Fitting a nanobody to a DUF2250 protein

The surface this nanobody covers is mostly helical, a patch of leucines bordered by a tyrosine and charged side chains. It belongs to a DUF2250 domain-containing protein from Nanoarchaeota. All structures and binding outcomes here are computed, and none has been tested in an experiment.

The target: MKDEEIKLLAKLLSTDPDYLKIMEHLKIANVDYIKNINKYTKIDIDKIQKIILELLDLKIVEEVHLKTVKRTTARLKKQFQVRMHHTYYRLTNLGKLVYRYLRDSK

The starting nanobody: QLQLVESGGGLVQAGGSLRLSCTASGSIPNMGWFRQGPGKEREFVAVIGRYVGNTYYVDSVKGRFTISRDNAKNTLYLQMNSLKSEDTAVYYCAAGFSVFDGFDYWGKGTRVTVSS

The two are predicted to dock like this:
């Protein structure tokens, strides 16, 4: 992984403090969904949605696919509603490296 | 495969303005402008995010250059004002920043010459 590319990515993300706020929250929470990120960061949901899309595009964040409940114990509709209501996100390994760079460089 | 085509380069006098365009053949991730002056290495100029639209510029162009994008037209722009002779370069559009490889897609470049 080239150091100059991480620096450029960190420079782009440093232009808006809400990137660091969201990445720091995900670092602490390990995994979270957009409405809960809004609760703790106080950033508007519309802005969080845009930031998450950007971080997914940059491979800094990934979707977490929760394992399904065993078929014999779960109703299909309720299972789908839980998955569709809450998409969970976490930092990738790249995201953790970029977060450390952002935190350490101010 | 994403294709990038730059346009808008040319000869301009110092203090003048040019607007570069880069049209992509498909949906564009994050994008940026780079340039390579005579006898110099390729250098970063500006980058813009896809969704939030925040921007970052090299110090030498801040306040003079403006990067923007039109996602509906798959087009990236660079408005260059108050041009100086040191801005003379081939300007390249780049897209698809990847952790492992930097930008995946590059245009062929458009030449900008700033004369005294």

At the outset, binder F44, V47 and F103 cover target L8 and L12, while binder R50, Y51 and V52 meet the helix carrying target E54 and D57. Every swap is in the binder, and each mutant is compared with the working design, the best one so far.

1. Would a colleague be right to expect poorer binding from N54S with V99A? No, predicted binding is stronger, and both swaps stay. Serine keeps the hydrogen bond to target Y19 and now rests against it, giving up asparagine's bonds to target L12 and T15. Alanine still touches target L94, and binder F97 gains target L8. Neither swap can take sole credit.

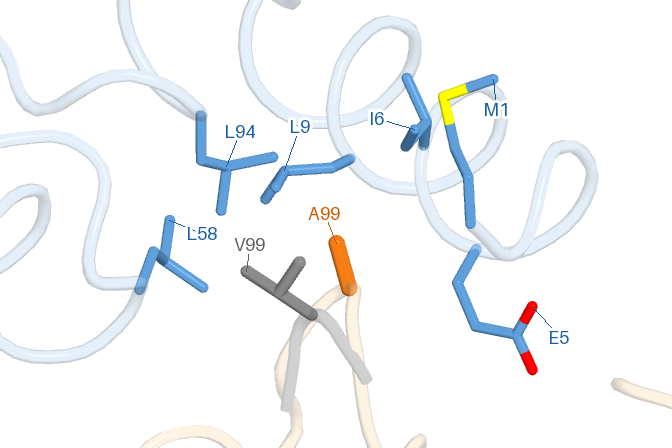
V99A near target L9, L58 and L94, with the old side chain gray, the new one orange and target residues blue. Throughout, dashed lines are the polar contacts of just the one model drawn; only those that persist from model to model count as bonds in the text.

2. If only improvements are worth keeping, does S54T with A99I qualify? It doesn't: predicted binding falls sharply. Serine had bonded to target Y19 and alanine had touched target L94, but this mutant cannot be placed reliably on the target, so contacts cannot explain the loss.

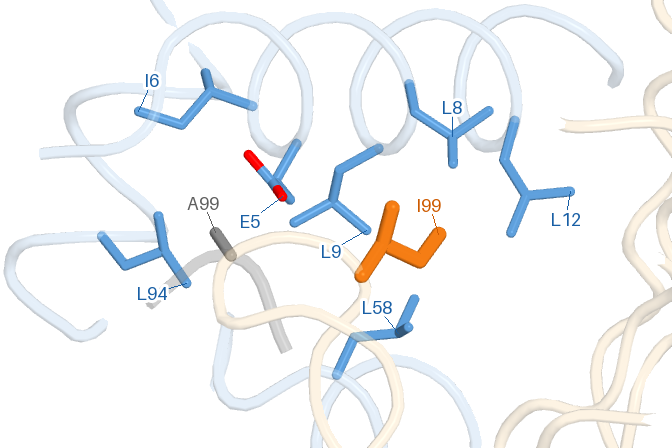
A99I, laid onto the earlier design's pose, near target L9, L58 and L94.

3. Is binding diminished by V52L with A99V? Yes, it is predicted to weaken, and the pair is dropped. Leucine still meets target Y19, K50 and I51 but loses the backbone hydrogen bond to target E54, while binder S54 no longer nestles against target Y19. These losses may outweigh the new contacts that binder V99 and G102 make with target K2 and E5.

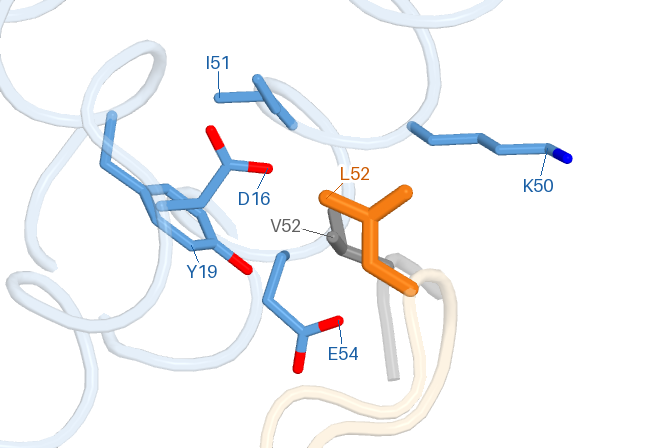
V52L beside target Y19, K50, I51 and E54.

4. Would V52Y with G102K be preferred over the working design? No, the working design is expected to bind better. Tyrosine adds target K47 and a hydrogen bond to target D16, and lysine settles against target E5. However, binder Y51 loses its packing against target K50 and E54, so the new ring may be crowding its neighbor.

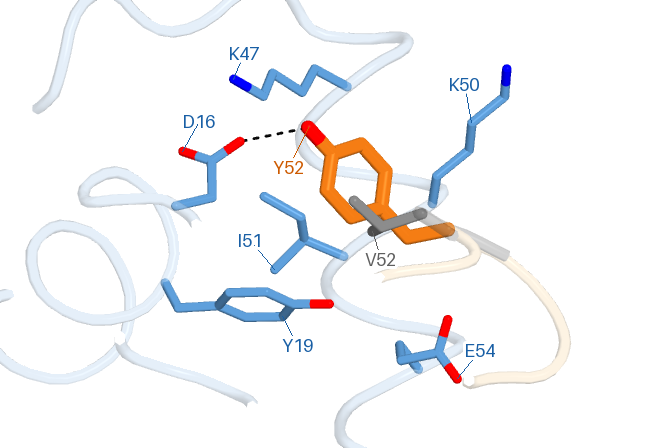
V52Y among target D16, Y19, K47, K50 and E54.

5. What does G49L do to binding? It strengthens predicted binding and joins the working design. Glycine only grazed target E54, whereas leucine lies against target L12, E54 and L58. The likely reason is that a hydrophobic side chain fills space that glycine left empty beside the target's leucines.

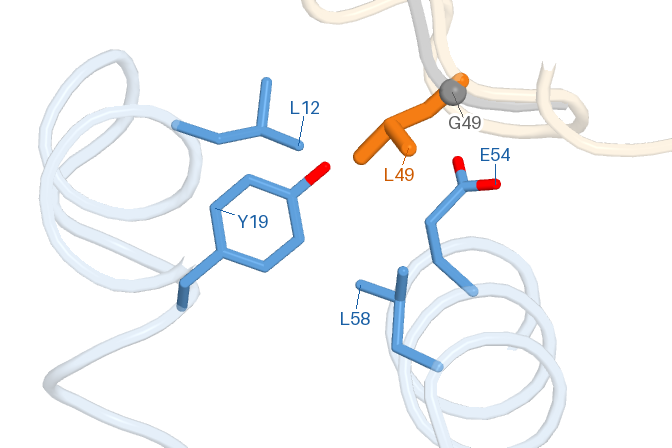
G49L among target L12, Y19, E54 and L58.

6. True or false: V52L with S54T makes a weaker binder? False: modeled binding improves, and both are kept. Leucine trades target Y19 for packing against target K47 and E54, this time retaining the backbone bond to E54, though binder R50 loses its own. Threonine holds target Y19 as serine did. Each swap has already appeared in a losing pair, which suggests that context matters.

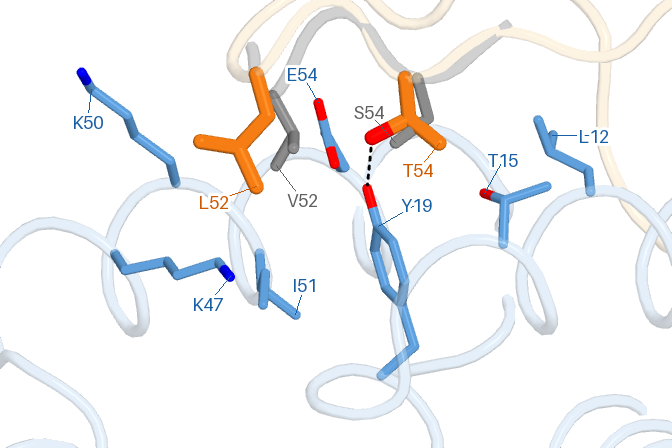
V52L and S54T beside target Y19, K47, K50, I51 and E54.

7. Is a skeptic right that T54R with F100W binds more poorly? Yes, according to the prediction, so neither stays. Arginine forms a salt bridge with target D16 but gives up the hydrogen bond to target Y19. Tryptophan keeps target L94 and adds M1. The lost bond may matter more than either gain.

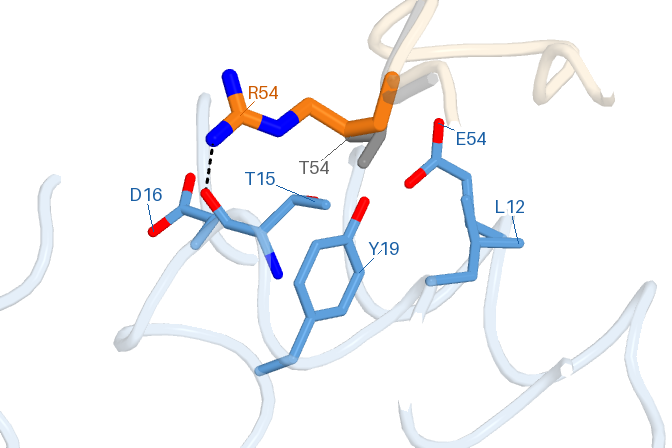
T54R near target T15, D16 and Y19.

8. Does V47P with F97V earn a place by improving binding? It doesn't: computed binding goes down. Proline still touches target L12, but valine abandons phenylalanine's contacts with target E5, L8 and L9. Proline also lacks a backbone NH and may disturb the nanobody's strand, so either swap could be responsible.

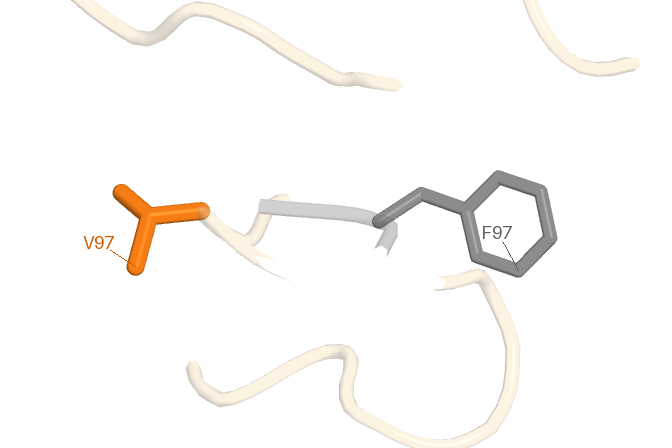
F97V, with the old binder laid onto the new pose and no target residue close enough to draw.

9. Does binding suffer under P29H with S98W? Yes, predicted binding declines, and the working design stands. Histidine loses proline's contact with target D57, and tryptophan keeps target K59 but loses L58. The salt bridge from binder R50 to target D57 also goes. Larger side chains may fit this edge poorly.

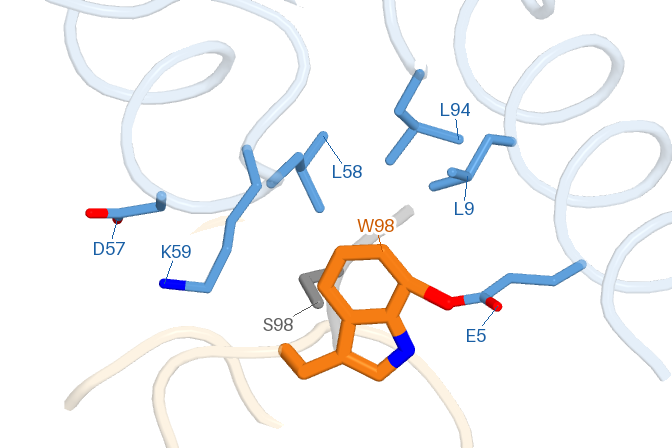
S98W near target D57, L58 and K59.

10. Is L49I with Y51W the better choice for engaging the target? No, the working design is predicted to bind far better. Isoleucine, which branches closer to the backbone, misses target L58, and binder V47 loses target L12. Tryptophan keeps tyrosine's contacts and adds a hydrogen bond to target D57. A poorer fit is plausible, but the contacts hardly explain so large a drop.

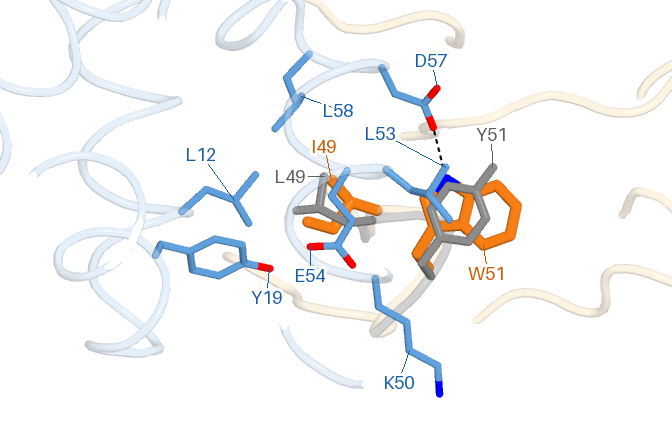
L49I and Y51W among target L12, L53, E54, D57 and L58.

11. How does F97K with A99V affect binding? Predicted binding strengthens, and both swaps carry forward. Position 97 leaves target E5, L8 and L9 for D57, an acidic neighbor suited to lysine. Valine rests on target L58, replacing alanine's backbone bond there and its contact with target L94. Binder F100 now covers target L8, L9 and L12, which may outweigh contacts lost by binder F44, L49 and R50.

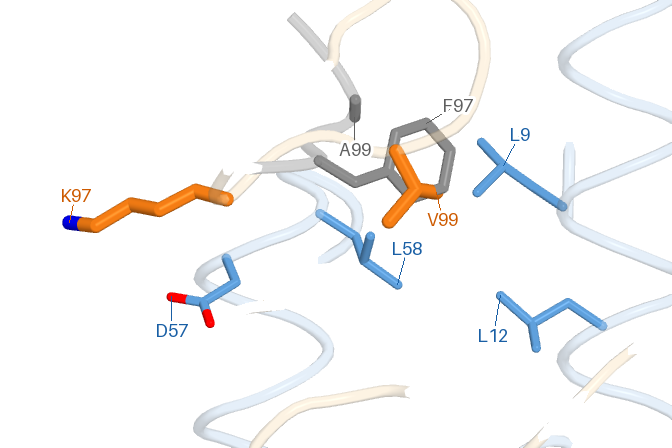
F97K and A99V near target L9, L12, D57 and L58, with the old binder laid onto the new pose.

12. True or false: Y51G with K97Y weakens binding? True: it is far weaker in the model, and both are discarded. Glycine keeps the backbone bond to target E54 but has no side chain to lay across target K50, L53 and E54. Tyrosine at 97 only brushes target D57. Binder R50 regains its salt bridge to that residue, apparently too little compensation.

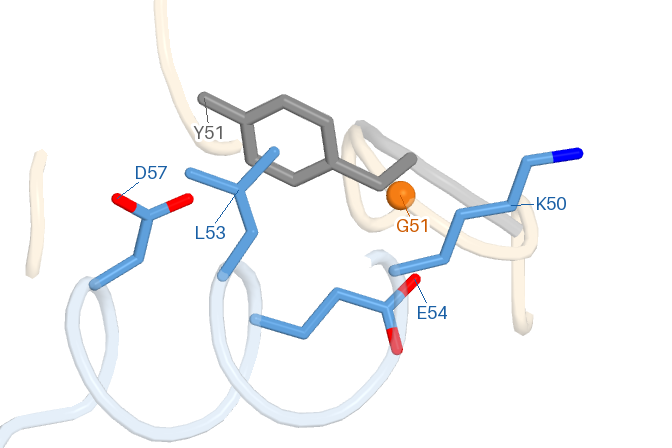
Y51G beside target K50, L53, E54 and D57.

13. Would a colleague be right that I28M with K97S binds less well? No, predicted binding is comparable, and the working design stays. Neither residue at 28 holds a steady target contact, and serine scarcely reaches target D57 and L58. Lysine's contact with target D57 therefore seems dispensable.

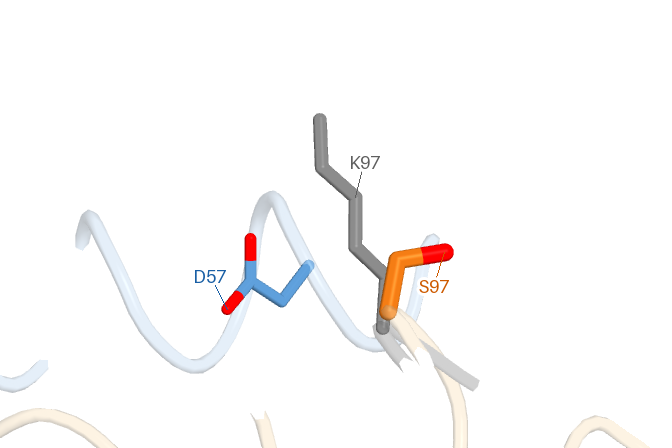
K97S near target D57.

14. Does T54Y with K97N qualify as an improvement? It doesn't: expected binding drops steeply. Tyrosine hydrogen-bonds to target D16 instead of Y19, and asparagine makes only glancing contact with target D57. Binder L52 also loses target K47, and binder F100 loses target L12, so bulk at 54 may unsettle the wider interface.

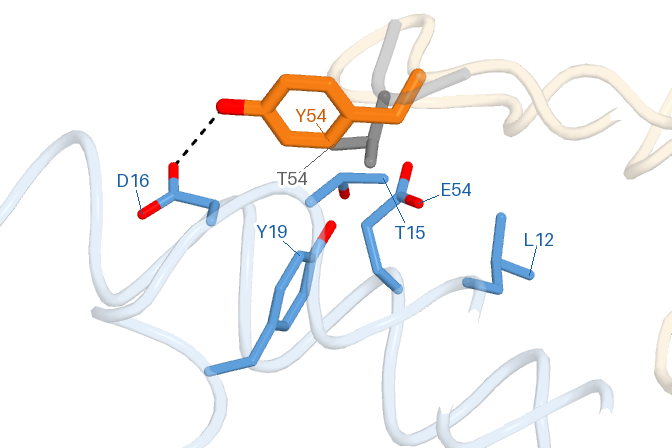
T54Y near target L12, T15, D16 and Y19.

15. Is binding diminished in the Y51T mutant? Yes, modeled binding weakens, so tyrosine stays. Threonine touches the same target residues, K50, L53 and E54, and even adds hydrogen bonds to the K50 backbone and to E54. Tyrosine's broad ring probably covers this helix in a way that extra polar bonds cannot replace.

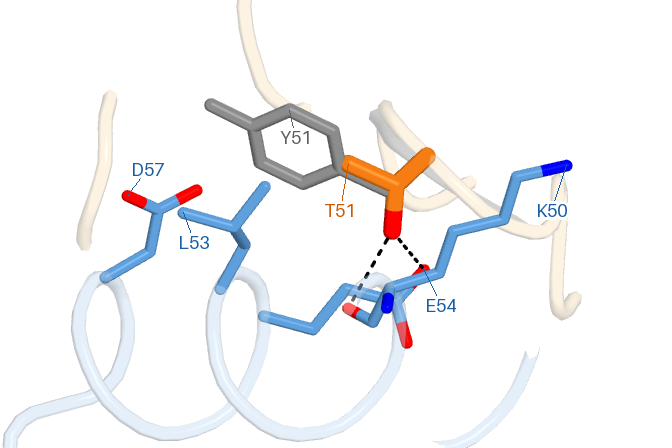
Y51T beside target K50, L53, E54 and D57.

16. Would G53A with K97R be preferred over the working design? No, neither design is predicted to bind better, so nothing changes. Alanine, like glycine, only skims target E54, and arginine keeps a positive charge against target D57, as lysine did.

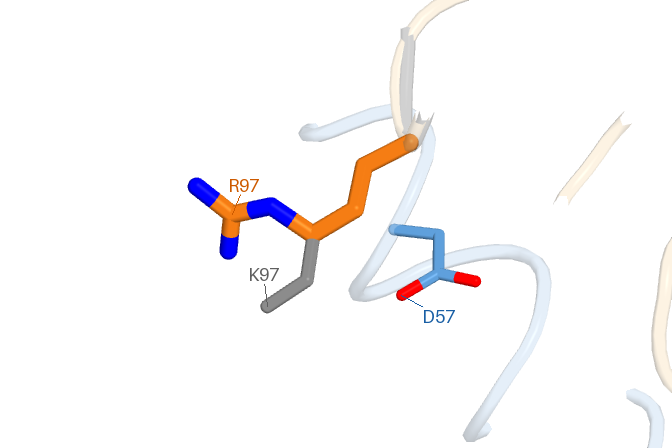
K97R near target D57.

The best design is mutant 11, which carries G49L, V52L, N54T and F97K relative to the start, with position 99 back at valine. It is predicted to bind far better than the starting nanobody, and its interface is modeled with confidence.

Its sequence: QLQLVESGGGLVQAGGSLRLSCTASGSIPNMGWFRQGPGKEREFVAVILRYLGTTYYVDSVKGRFTISRDNAKNTLYLQMNSLKSEDTAVYYCAAGKSVFDGFDYWGKGTRVTVSS

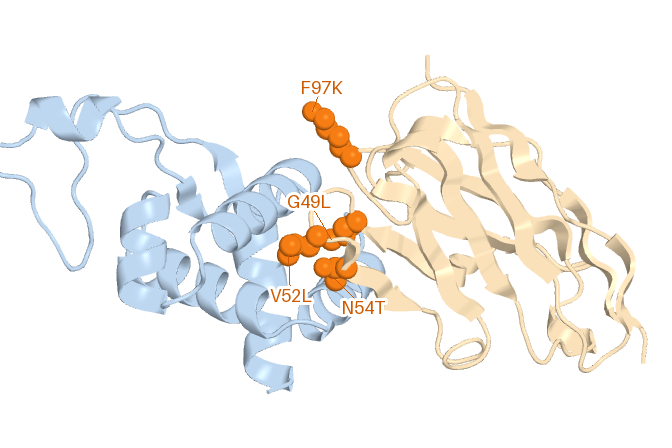
The final complex, with the target pale blue, the binder pale orange and side chains that differ from the start as orange spheres.

The predictions favor hydrophobic cover for the target's leucines: binder V47 and L49 on target L12, binder V99 on target L58, and binder F100 across target L8, L9 and L12. Leucine at 49 is the one gain shown by a swap on its own. Along the helix from target K47 to E54, they favor tyrosine at binder position 51 and an aliphatic side chain at 52, both with backbone bonds to target E54. Binder position 54 does best with a small hydroxyl side chain that bonds to target Y19, while 97 appears to accept lysine, arginine or serine.

The predictions argue against shrinking binder Y51. They also disfavor bulky residues at 54, tyrosine at 52, proline at 47 and the L49I and Y51W combination, although that evidence comes from paired swaps. On this surface, a new hydrogen bond or salt bridge is no guarantee of better predicted binding, and side chains that fit together seem to count for more.